Target, a putative nickel-responsive regulator from Planctomycetota (possibly a single domain of it): MGVVRFSVSLEGELLDQFNRYCSEQRFATRSEAVRQLLRERLTTHAWHSDCRDAAGTLTLVYDHHRPMLRDQLMELQHQHNDLVVSTLHAHLTHDICLEVILLRGPAGRLQQLAAQLRGLKGIFKGELVMAAADEATLAQTHSHRHETEDGSHAATAHHHEHGRDQARARGTRNSHPHE

Starting design, a 74-residue minibinder: DDDSPVVVHHFRGGFLYYAMIVKLDGRIRIRLFKYPNTPEIRKEVESLFDQAYDLFDNGEDIDEVVDELYELQQ

The two are predicted to dock like this:
Amino acid sequence: MGVVRFSVSLEGELLDQFNRYCSEQRFATRSEAVRQLLRERLTTHAWHSDCRDAAGTLTLVYDHHRPMLRDQLMELQHQHNDLVVSTLHAHLTHDICLEVILLRGPAGRLQQLAAQLRGLKGIFKGELVMAAADEATLAQTHSHRHETEDGSHAATAHHHEHGRDQARARGTRNSHPHE
Amino acid sequence: DDDSPVVVHHFRGGFLYYAMIVKLDGRIRIRLFKYPNTPEIRKEVESLFDQAYDLFDNGEDIDEVVDELYELQQ
Repeated sequence: MGVVRFSVSLEGELLDQFNRYCSEQRFATRSEAVRQLLRERLTTHAWHSDCRDAAGTLTLVYDHHRPMLRDQLMELQHQHNDLVVSTLHAHLTHDICLEVILLRGPAGRLQQLAAQLRGLKGIFKGELVMAAADEATLAQTHSHRHETEDGSHAATAHHHEHGRDQARARGTRNSHPHE
Repeated sequence: DDDSPVVVHHFRGGFLYYAMIVKLDGRIRIRLFKYPNTPEIRKEVESLFDQAYDLFDNGEDIDEVVDELYELQQ
């Protein structure tokens, strides 16, 4: 049950950038940094868009003085309320609002909702941070292929007959608990 | 020693729940509200929270708006 090792060759400039990144982000080891980068990237990779159980936060910064914007934000959240766990709203300044929306659901739907919200007129910044909540999906991605040349086989990764410990359909598919 | 209101909302079971957190004179108060999740109520509640923010920003008392928020729950 141990950690698997591998090695890579990097250009010196890239390694320098990576070392600086590790220092700035305060990682204890380069191995820990690599694991986090891989986990983040694979969660946002195209095959992860099929992930049915993702979690994330969407941070929005916007103009307080746009009354229609508040209505639009609330309406979009209502329309996708099966994805919205909770939303925190605060004023950073007299003119600037911060809204942090805690999300749970299929990765593709979270990405679509984030795009809709970020695209509203008056949003200064919209940042989605997302991670897979499905241990089996994350483990399957790590181990199942090096199909780097053709990522189209993501669909085959969820066949349970191949011994994957994928959660049953209940675990990744939400009914609408507050509809 | 005052902080602008922070509002959290949550959708559940056809209802819209809010928590409004205010720090005023060194004390933190948390007020809870529950509403039917209808377009008319959502719009009115959001407008009242906006009014509370504006009054607080101007150093004015928000109690009347808080009373309206409670009354709207009926």

The site combined an exposed target strand, Val85 to His91, with a helix running from Arg70 to Asn81 and the loop residues His64 and His94. The binder's first strand paired with the target strand, while its first helix reached from His78 past Met74 and Arg70 to the loop histidines. All structures and effects on binding were computed, not measured, and may be mistaken. Each step was compared with the parent, the best design up to that point. Of the residues named here, those numbered below 60 belong to the binder and the rest to the target.

Step 1 combined H9Q and Y53F. The binder's His9 had rested on target Met74 and Thr87 and hydrogen-bonded to Gln77 and Thr87, while Tyr53 had lain against His89 and His91, bonding to the His89 backbone. Predicted affinity decreased. The variant could not be placed reliably on the target, so no contacts were available to explain the loss.

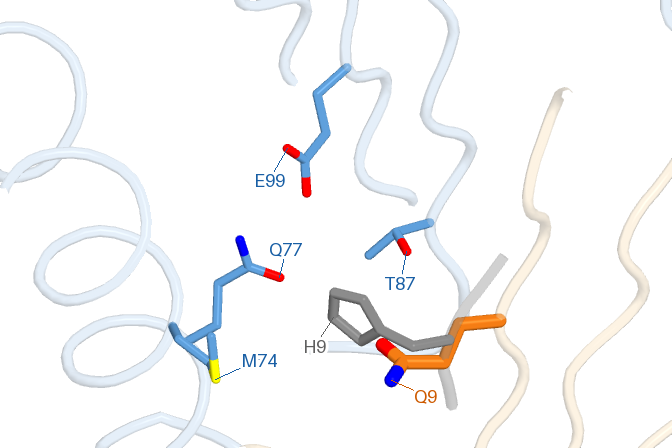
H9Q near Met74, Gln77, Thr87 and Glu99, with the old side chain gray, the new one orange and target residues blue. Each close-up shows one of several predicted models, with close polar atoms joined by dashes; the discussion ignores those that don't recur across predictions.

Step 2 made H9R and H10T in the starting design. Next to His9, His10 had formed hydrogen bonds with target Ser86 and the Val85 backbone. There was a large increase in predicted affinity, and this variant became the parent. Arg9 preserved the strand pairing, the packing and the bond to Gln77, and added a salt bridge to Glu99. Thr10 bonded only to Ser86. A long, positive side chain reaching Glu99 was a plausible source of the gain, but threonine also suits a strand, and the substitutions were not separated.

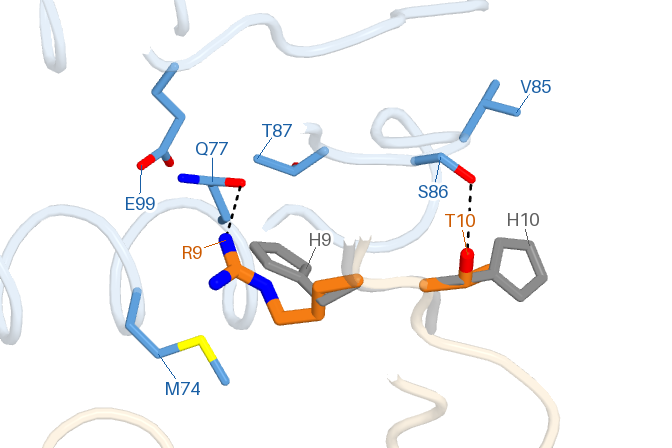
H9R and H10T with target Met74, Gln77, Val85, Ser86, Thr87 and Glu99.

In step 3, S47D accompanied Y53F. Ser47 had only grazed target Arg70, and Tyr53 now sat against His91 with a hydrogen bond to the Thr93 backbone. Predicted affinity was essentially unchanged, so the parent was retained. Asp47 formed a salt bridge with Arg70 but approached the like-charged Asp71, and the binder's Lys43 met the same pair with the signs reversed. Attraction and repulsion may have cancelled. Phe53, lacking a hydroxyl, packed along His89, Ala90 and His91.

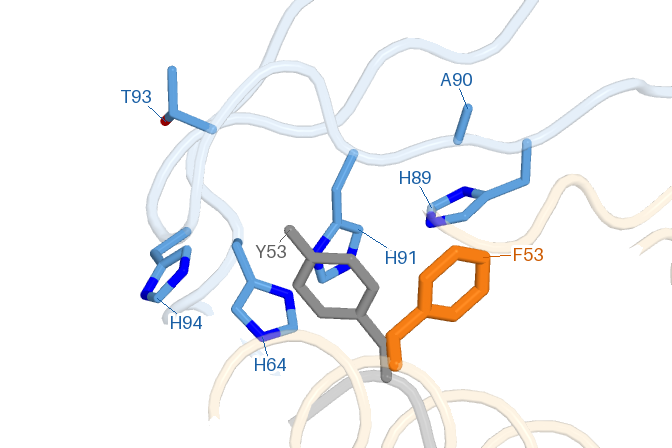
Y53F among target His64, His89, Ala90, His91, Thr93 and His94.

R42H and S47R made up step 4. Arg42 had stretched across target Met74 and His78, hydrogen-bonding to His78 and pairing with Glu75, whereas Ser47 was marginal. Predicted affinity decreased sharply. His42 reached only Met74, Arg47 found no lasting partner, and the binder's Arg9 and Phe11 both slipped off Met74. The shorter, largely neutral histidine probably could not hold this part of the helix as arginine had.

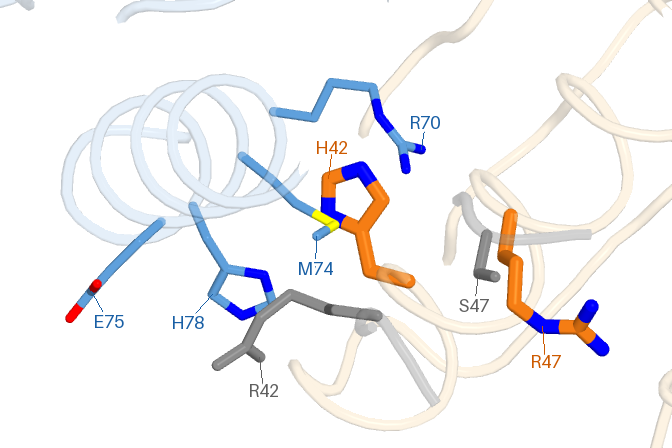
R42H and S47R opposite target Arg70, Met74, Glu75 and His78.

Step 5 introduced V7W and E46Q. Val7 had engaged the target only through backbone pairing with His89, and Glu46 had lain against Arg70 and Met74. Predicted affinity increased, and both substitutions passed into the new parent. Trp7 kept the pairing and spread its ring over Thr87 and His89, while Gln46 touched Met74 alone. The binder's Val6 moved from Leu88 to Ala90. Covering more of the target strand likely helped, although a contribution from Gln46 could not be excluded.

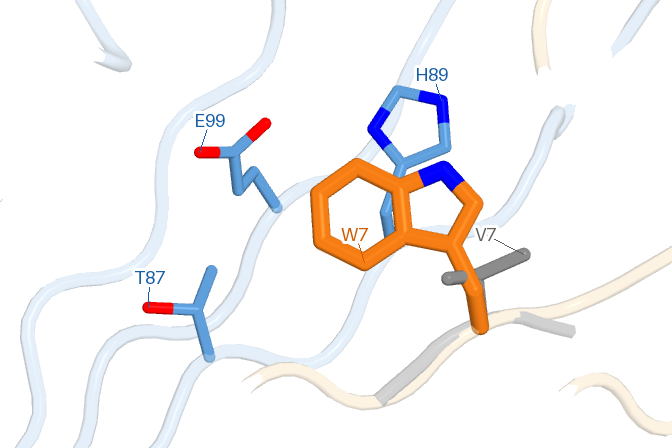
V7W beside target Thr87, His89 and Glu99.

Step 6 paired P39L with Q46D. Pro39 had made no persistent contact, and Gln46 had leaned on target Met74. The result was a large decrease in predicted affinity. Leu39 packed against Met74, Glu75 and His78, and Asp46 gained a salt bridge to Arg70. However, Arg9 lost Glu99, and Phe11 left Met74 and Gln77. The new contacts seemed to come at the expense of more valuable ones.

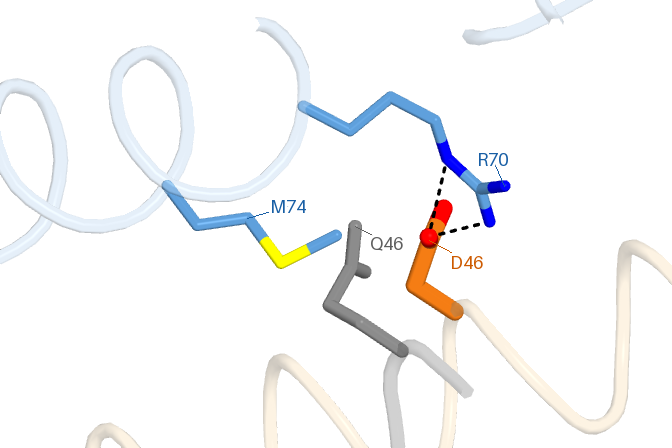
Q46D with target Arg70 and Met74.

Step 7 applied W7V and Y53F. Trp7 had covered target Thr87 and His89, and Tyr53 had packed against His64 and His91. Predicted affinity decreased. Val7 offered only backbone pairing, Phe53 shifted toward His89 and Ala90 while keeping His91, and the binder's Asp57 moved its hydrogen bond from His94 to His91. Since Y53F had been part of a neutral pair in step 3, removal of the tryptophan ring was the likelier cause.

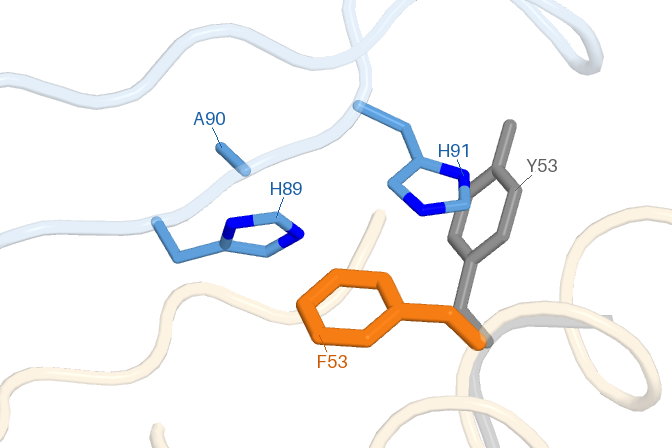
Y53F near target His89, Ala90 and His91, with the old binder laid onto the new pose.

R42I and Y53E followed in step 8. Arg42 had engaged target Met74, Glu75 and His78, and Tyr53 had touched His64 and His91. The pair decreased predicted affinity. Ile42 still packed on Met74 and His78 but could form neither the salt bridge nor the hydrogen bond. Glu53 bonded to His64 and His89, yet the binder shifted and Trp7 came off Thr87. The new polar contacts apparently did not make up for those losses.

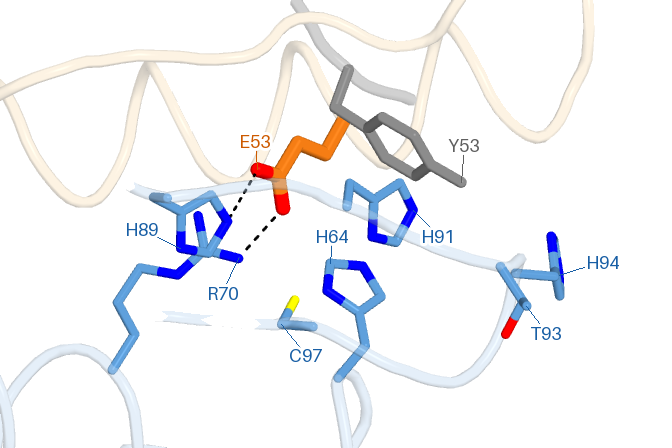
Y53E with target His64, Arg70, His89, His91, Thr93, His94 and Cys97.

Step 9 tested R9K with Y53W. Arg9 had contacted target Met74, Gln77, Thr87 and Glu99, while Tyr53 had rested on His64 and His91. Here predicted affinity decreased. Lys9 retained the other partners but missed Glu99. Trp53 extended its packing to His94 and hydrogen-bonded to His91. Positive charge alone may have been insufficient at position 9, where arginine offered more reach and a broader bonding group, though the bulky Trp53 could also have been responsible.

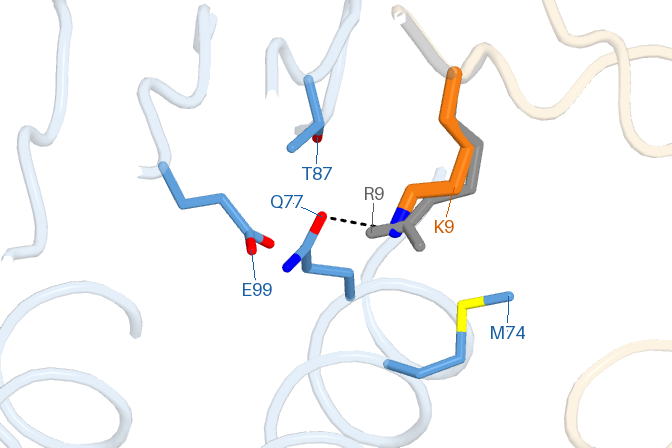
R9K with target Met74, Gln77, Thr87 and Glu99.

In step 10, the substitutions were F11Y and Y18R. Phe11 had nestled among target Met74, Gln77, His78 and Asn81, and Tyr18 had only brushed Met74. Predicted affinity decreased steeply. Tyr11 held just His78 and Asn81, Arg18 had no stable partner, and Arg9 lost Met74. The added hydroxyl may have fitted poorly against the helix, or arginine may have unsettled the binder's second strand.

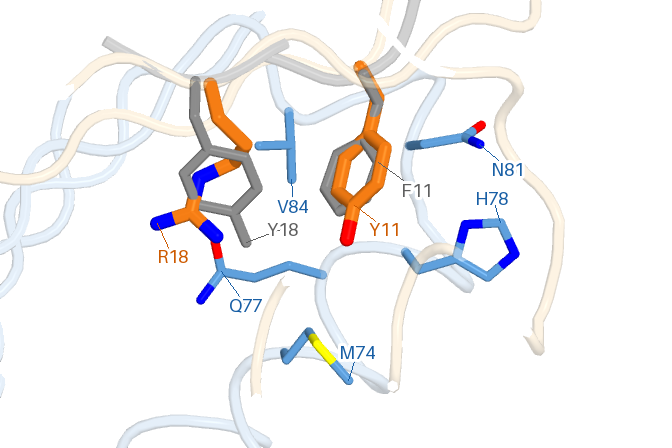
F11Y and Y18R facing target Met74, Gln77, His78, Asn81 and Val84.

Step 11 joined R9L to D54E. Arg9 had bonded to target Gln77 and Glu99, and Asp54 to His64. A large decrease in predicted affinity followed, and the model gave no dependable binding arrangement. Leucine could not supply arginine's polar side-chain bonds, which was a possible reason, but the effect of lengthening residue 54 remained unknown.

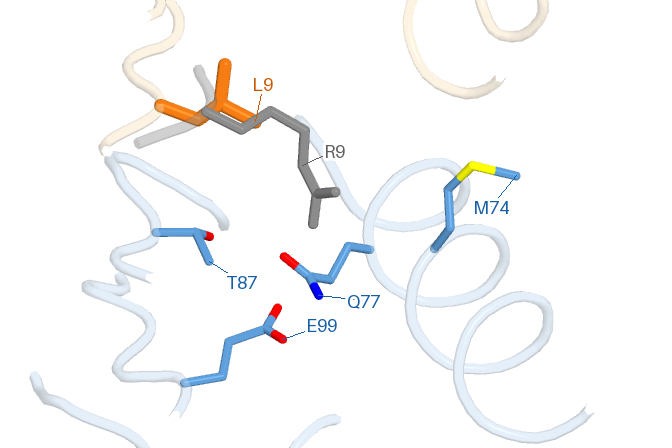
R9L near target Met74, Gln77, Thr87 and Glu99.

V8N and F11S came together in step 12. Val8 had packed against target Leu88, and Phe11 against the helix from Met74 to Asn81. Predicted affinity decreased greatly. Asn8 hydrogen-bonded to Ser86 and the Thr87 backbone, and Ser11 to Asn81, but the packing of both old residues vanished. Arg9 also lost Met74 and Glu99. Small polar groups appeared to be poor replacements for nonpolar bulk along this strand.

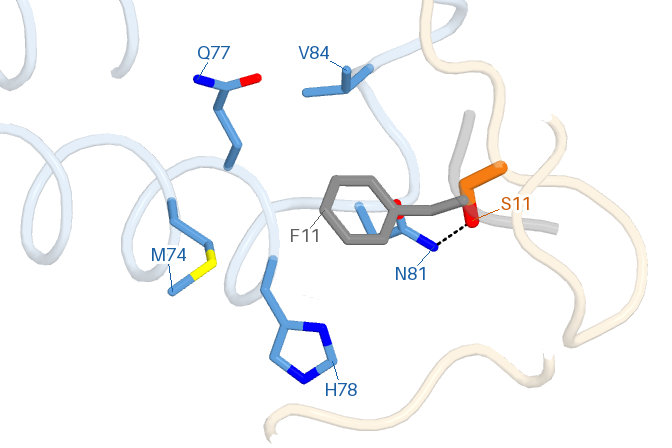
F11S with target Met74, Gln77, His78, Asn81 and Val84.

Step 13 made N37F and R42Q. Asn37 and Arg42 had each hydrogen-bonded to target His78, with Arg42 also contacting Met74 and Glu75. Predicted affinity showed a large decrease. Phe37 packed on His78 and Asn81, while Gln42 kept only Met74. Arg9 lost Met74 and Glu99, and Phe11 left Met74. Like histidine and isoleucine, glutamine failed to pair with Glu75, suggesting that the charge at position 42 mattered.

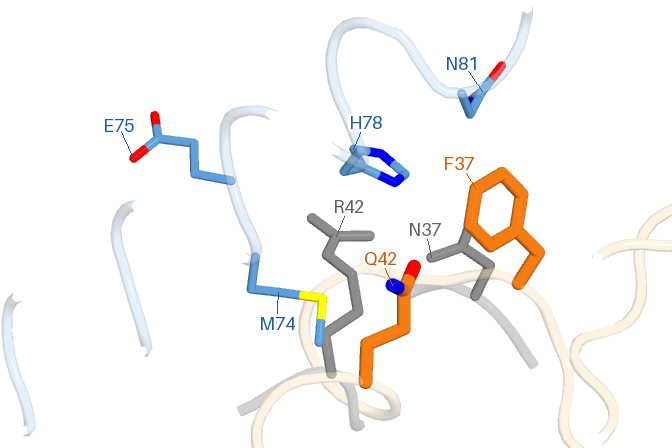
R42Q and N37F with target Met74, Glu75, His78 and Asn81.

Step 14 combined F11E and D54N. Phe11 had covered part of the target helix around Gln77 and His78, and Asp54 had bonded to His64. Predicted affinity decreased drastically, and the complex was too uncertain for contacts to be assigned. Putting a carboxylate where a nonpolar ring had packed would be expected to be costly, although this step did not isolate it.

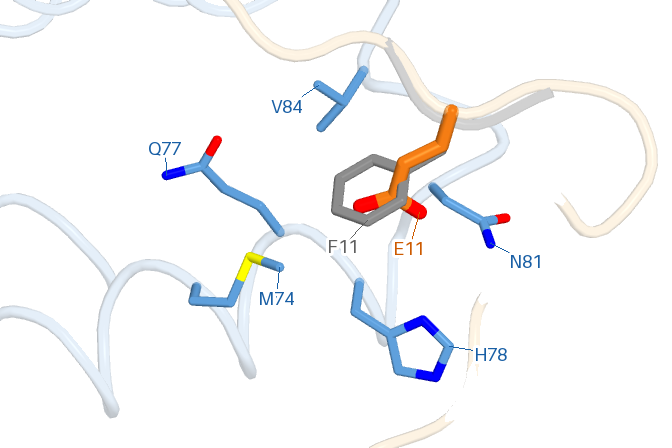
F11E near target Met74, Gln77, His78, Asn81 and Val84, with the variant laid onto the earlier design's pose.

In step 15, W7Y went with F11N. Trp7 had spanned target Thr87 and His89, and Phe11 had touched Met74, Gln77, His78 and Asn81. The decrease in predicted affinity was large. Tyr7 kept His89 but not Thr87, and Asn11 contacted only Asn81. The binder's Leu16 and Gln46 also parted from Met74. Every replacement of Phe11 that yielded a usable structure had lost Met74 and Gln77, pointing to that packing as important.

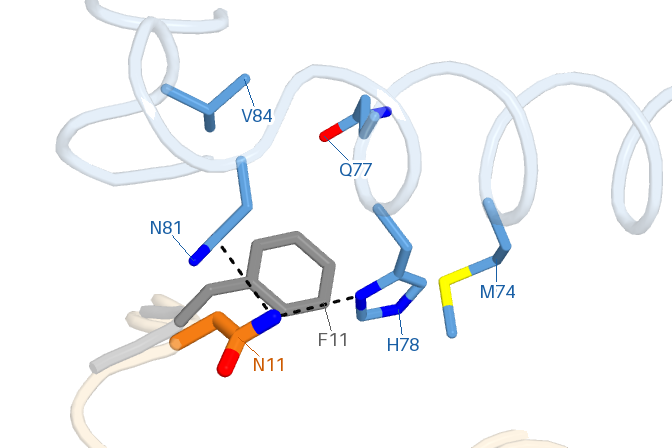
F11N with target Met74, Gln77, His78, Asn81 and Val84.

Step 16 introduced Y53S and D54N. Tyr53 had lain against target His64 and His91, and Asp54 had hydrogen-bonded to His64. Predicted affinity stayed about level, and the parent remained in place. Ser53 still touched His91, Asn54 preserved the His64 bond, and Asp57 made new contacts with His91, though Trp7 left Thr87. Neither the ring at 53 nor the charge at 54 seemed essential, which made F11E the likelier cause of the loss in step 14.

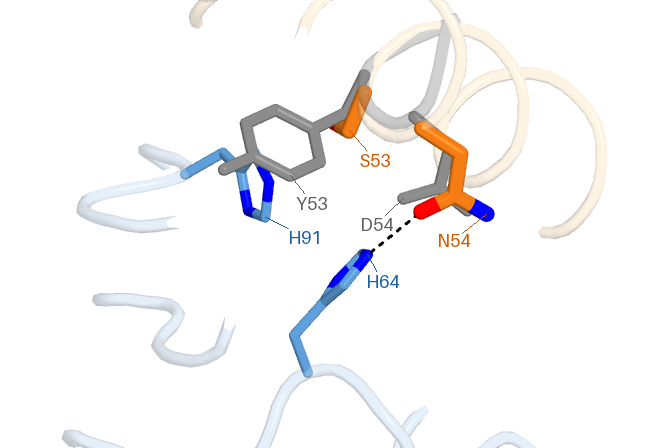
Y53S and D54N near target His64 and His91, with the old binder laid onto the new pose.

Step 17 paired Y18F with D57Q. Tyr18 had been at the fringe of target Met74, while Asp57 had both packed against and hydrogen-bonded to His94. Predicted affinity decreased. Phe18 made no sustained contact, Gln57 kept the bond without the packing, and Trp7 traded Thr87 for His91. These modest changes did not clearly explain the result.

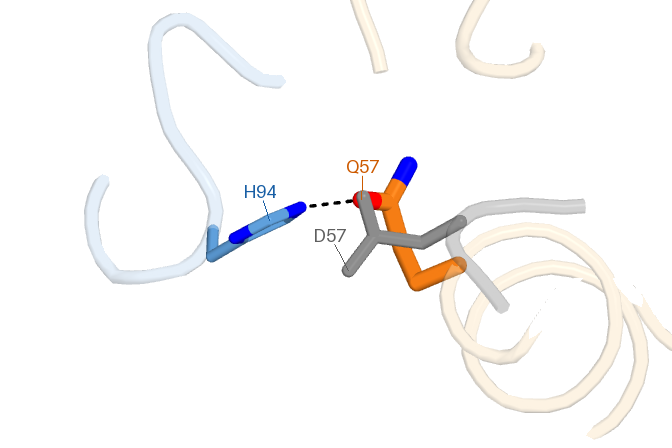
D57Q beside target His94.

The best design overall came from step 5 and carried V7W, H9R, H10T and E46Q. Its interface was modelled with confidence, and its predicted affinity was far above that of the start.

Final design: DDDSPVWVRTFRGGFLYYAMIVKLDGRIRIRLFKYPNTPEIRKEVQSLFDQAYDLFDNGEDIDEVVDELYELQQ

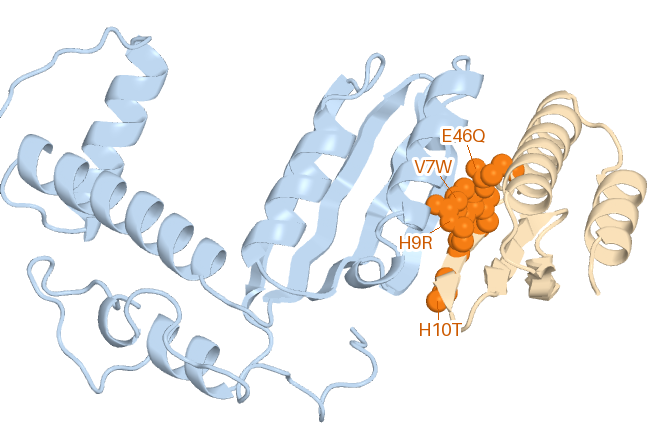
The whole final complex, with the target pale blue, the binder pale orange and side chains that differ from the start as orange spheres.

Although substitutions always came in pairs, the predictions consistently favored a binder strand paired with target Thr87 and His89. Along it, they preferred a broad aromatic ring at position 7 over those residues, a nonpolar side chain at 8 against Leu88, arginine at 9 reaching Gln77 and Glu99, and phenylalanine at 11 against Met74, Gln77, His78 and Asn81. On the binder helix they favored arginine at 42, long enough to cross Met74 and His78 and charged to meet Glu75. Position 53 was more tolerant, and either aspartate or asparagine at 54 could bond to His64.

The changes to avoid, by these predictions, were small or polar side chains at 11, shorter or uncharged ones at 9 and 42, and added contacts that pulled Arg9 from Glu99 or Phe11 from Met74. Extra charges aimed at Arg70, with Asp71 next to it, brought no predicted benefit.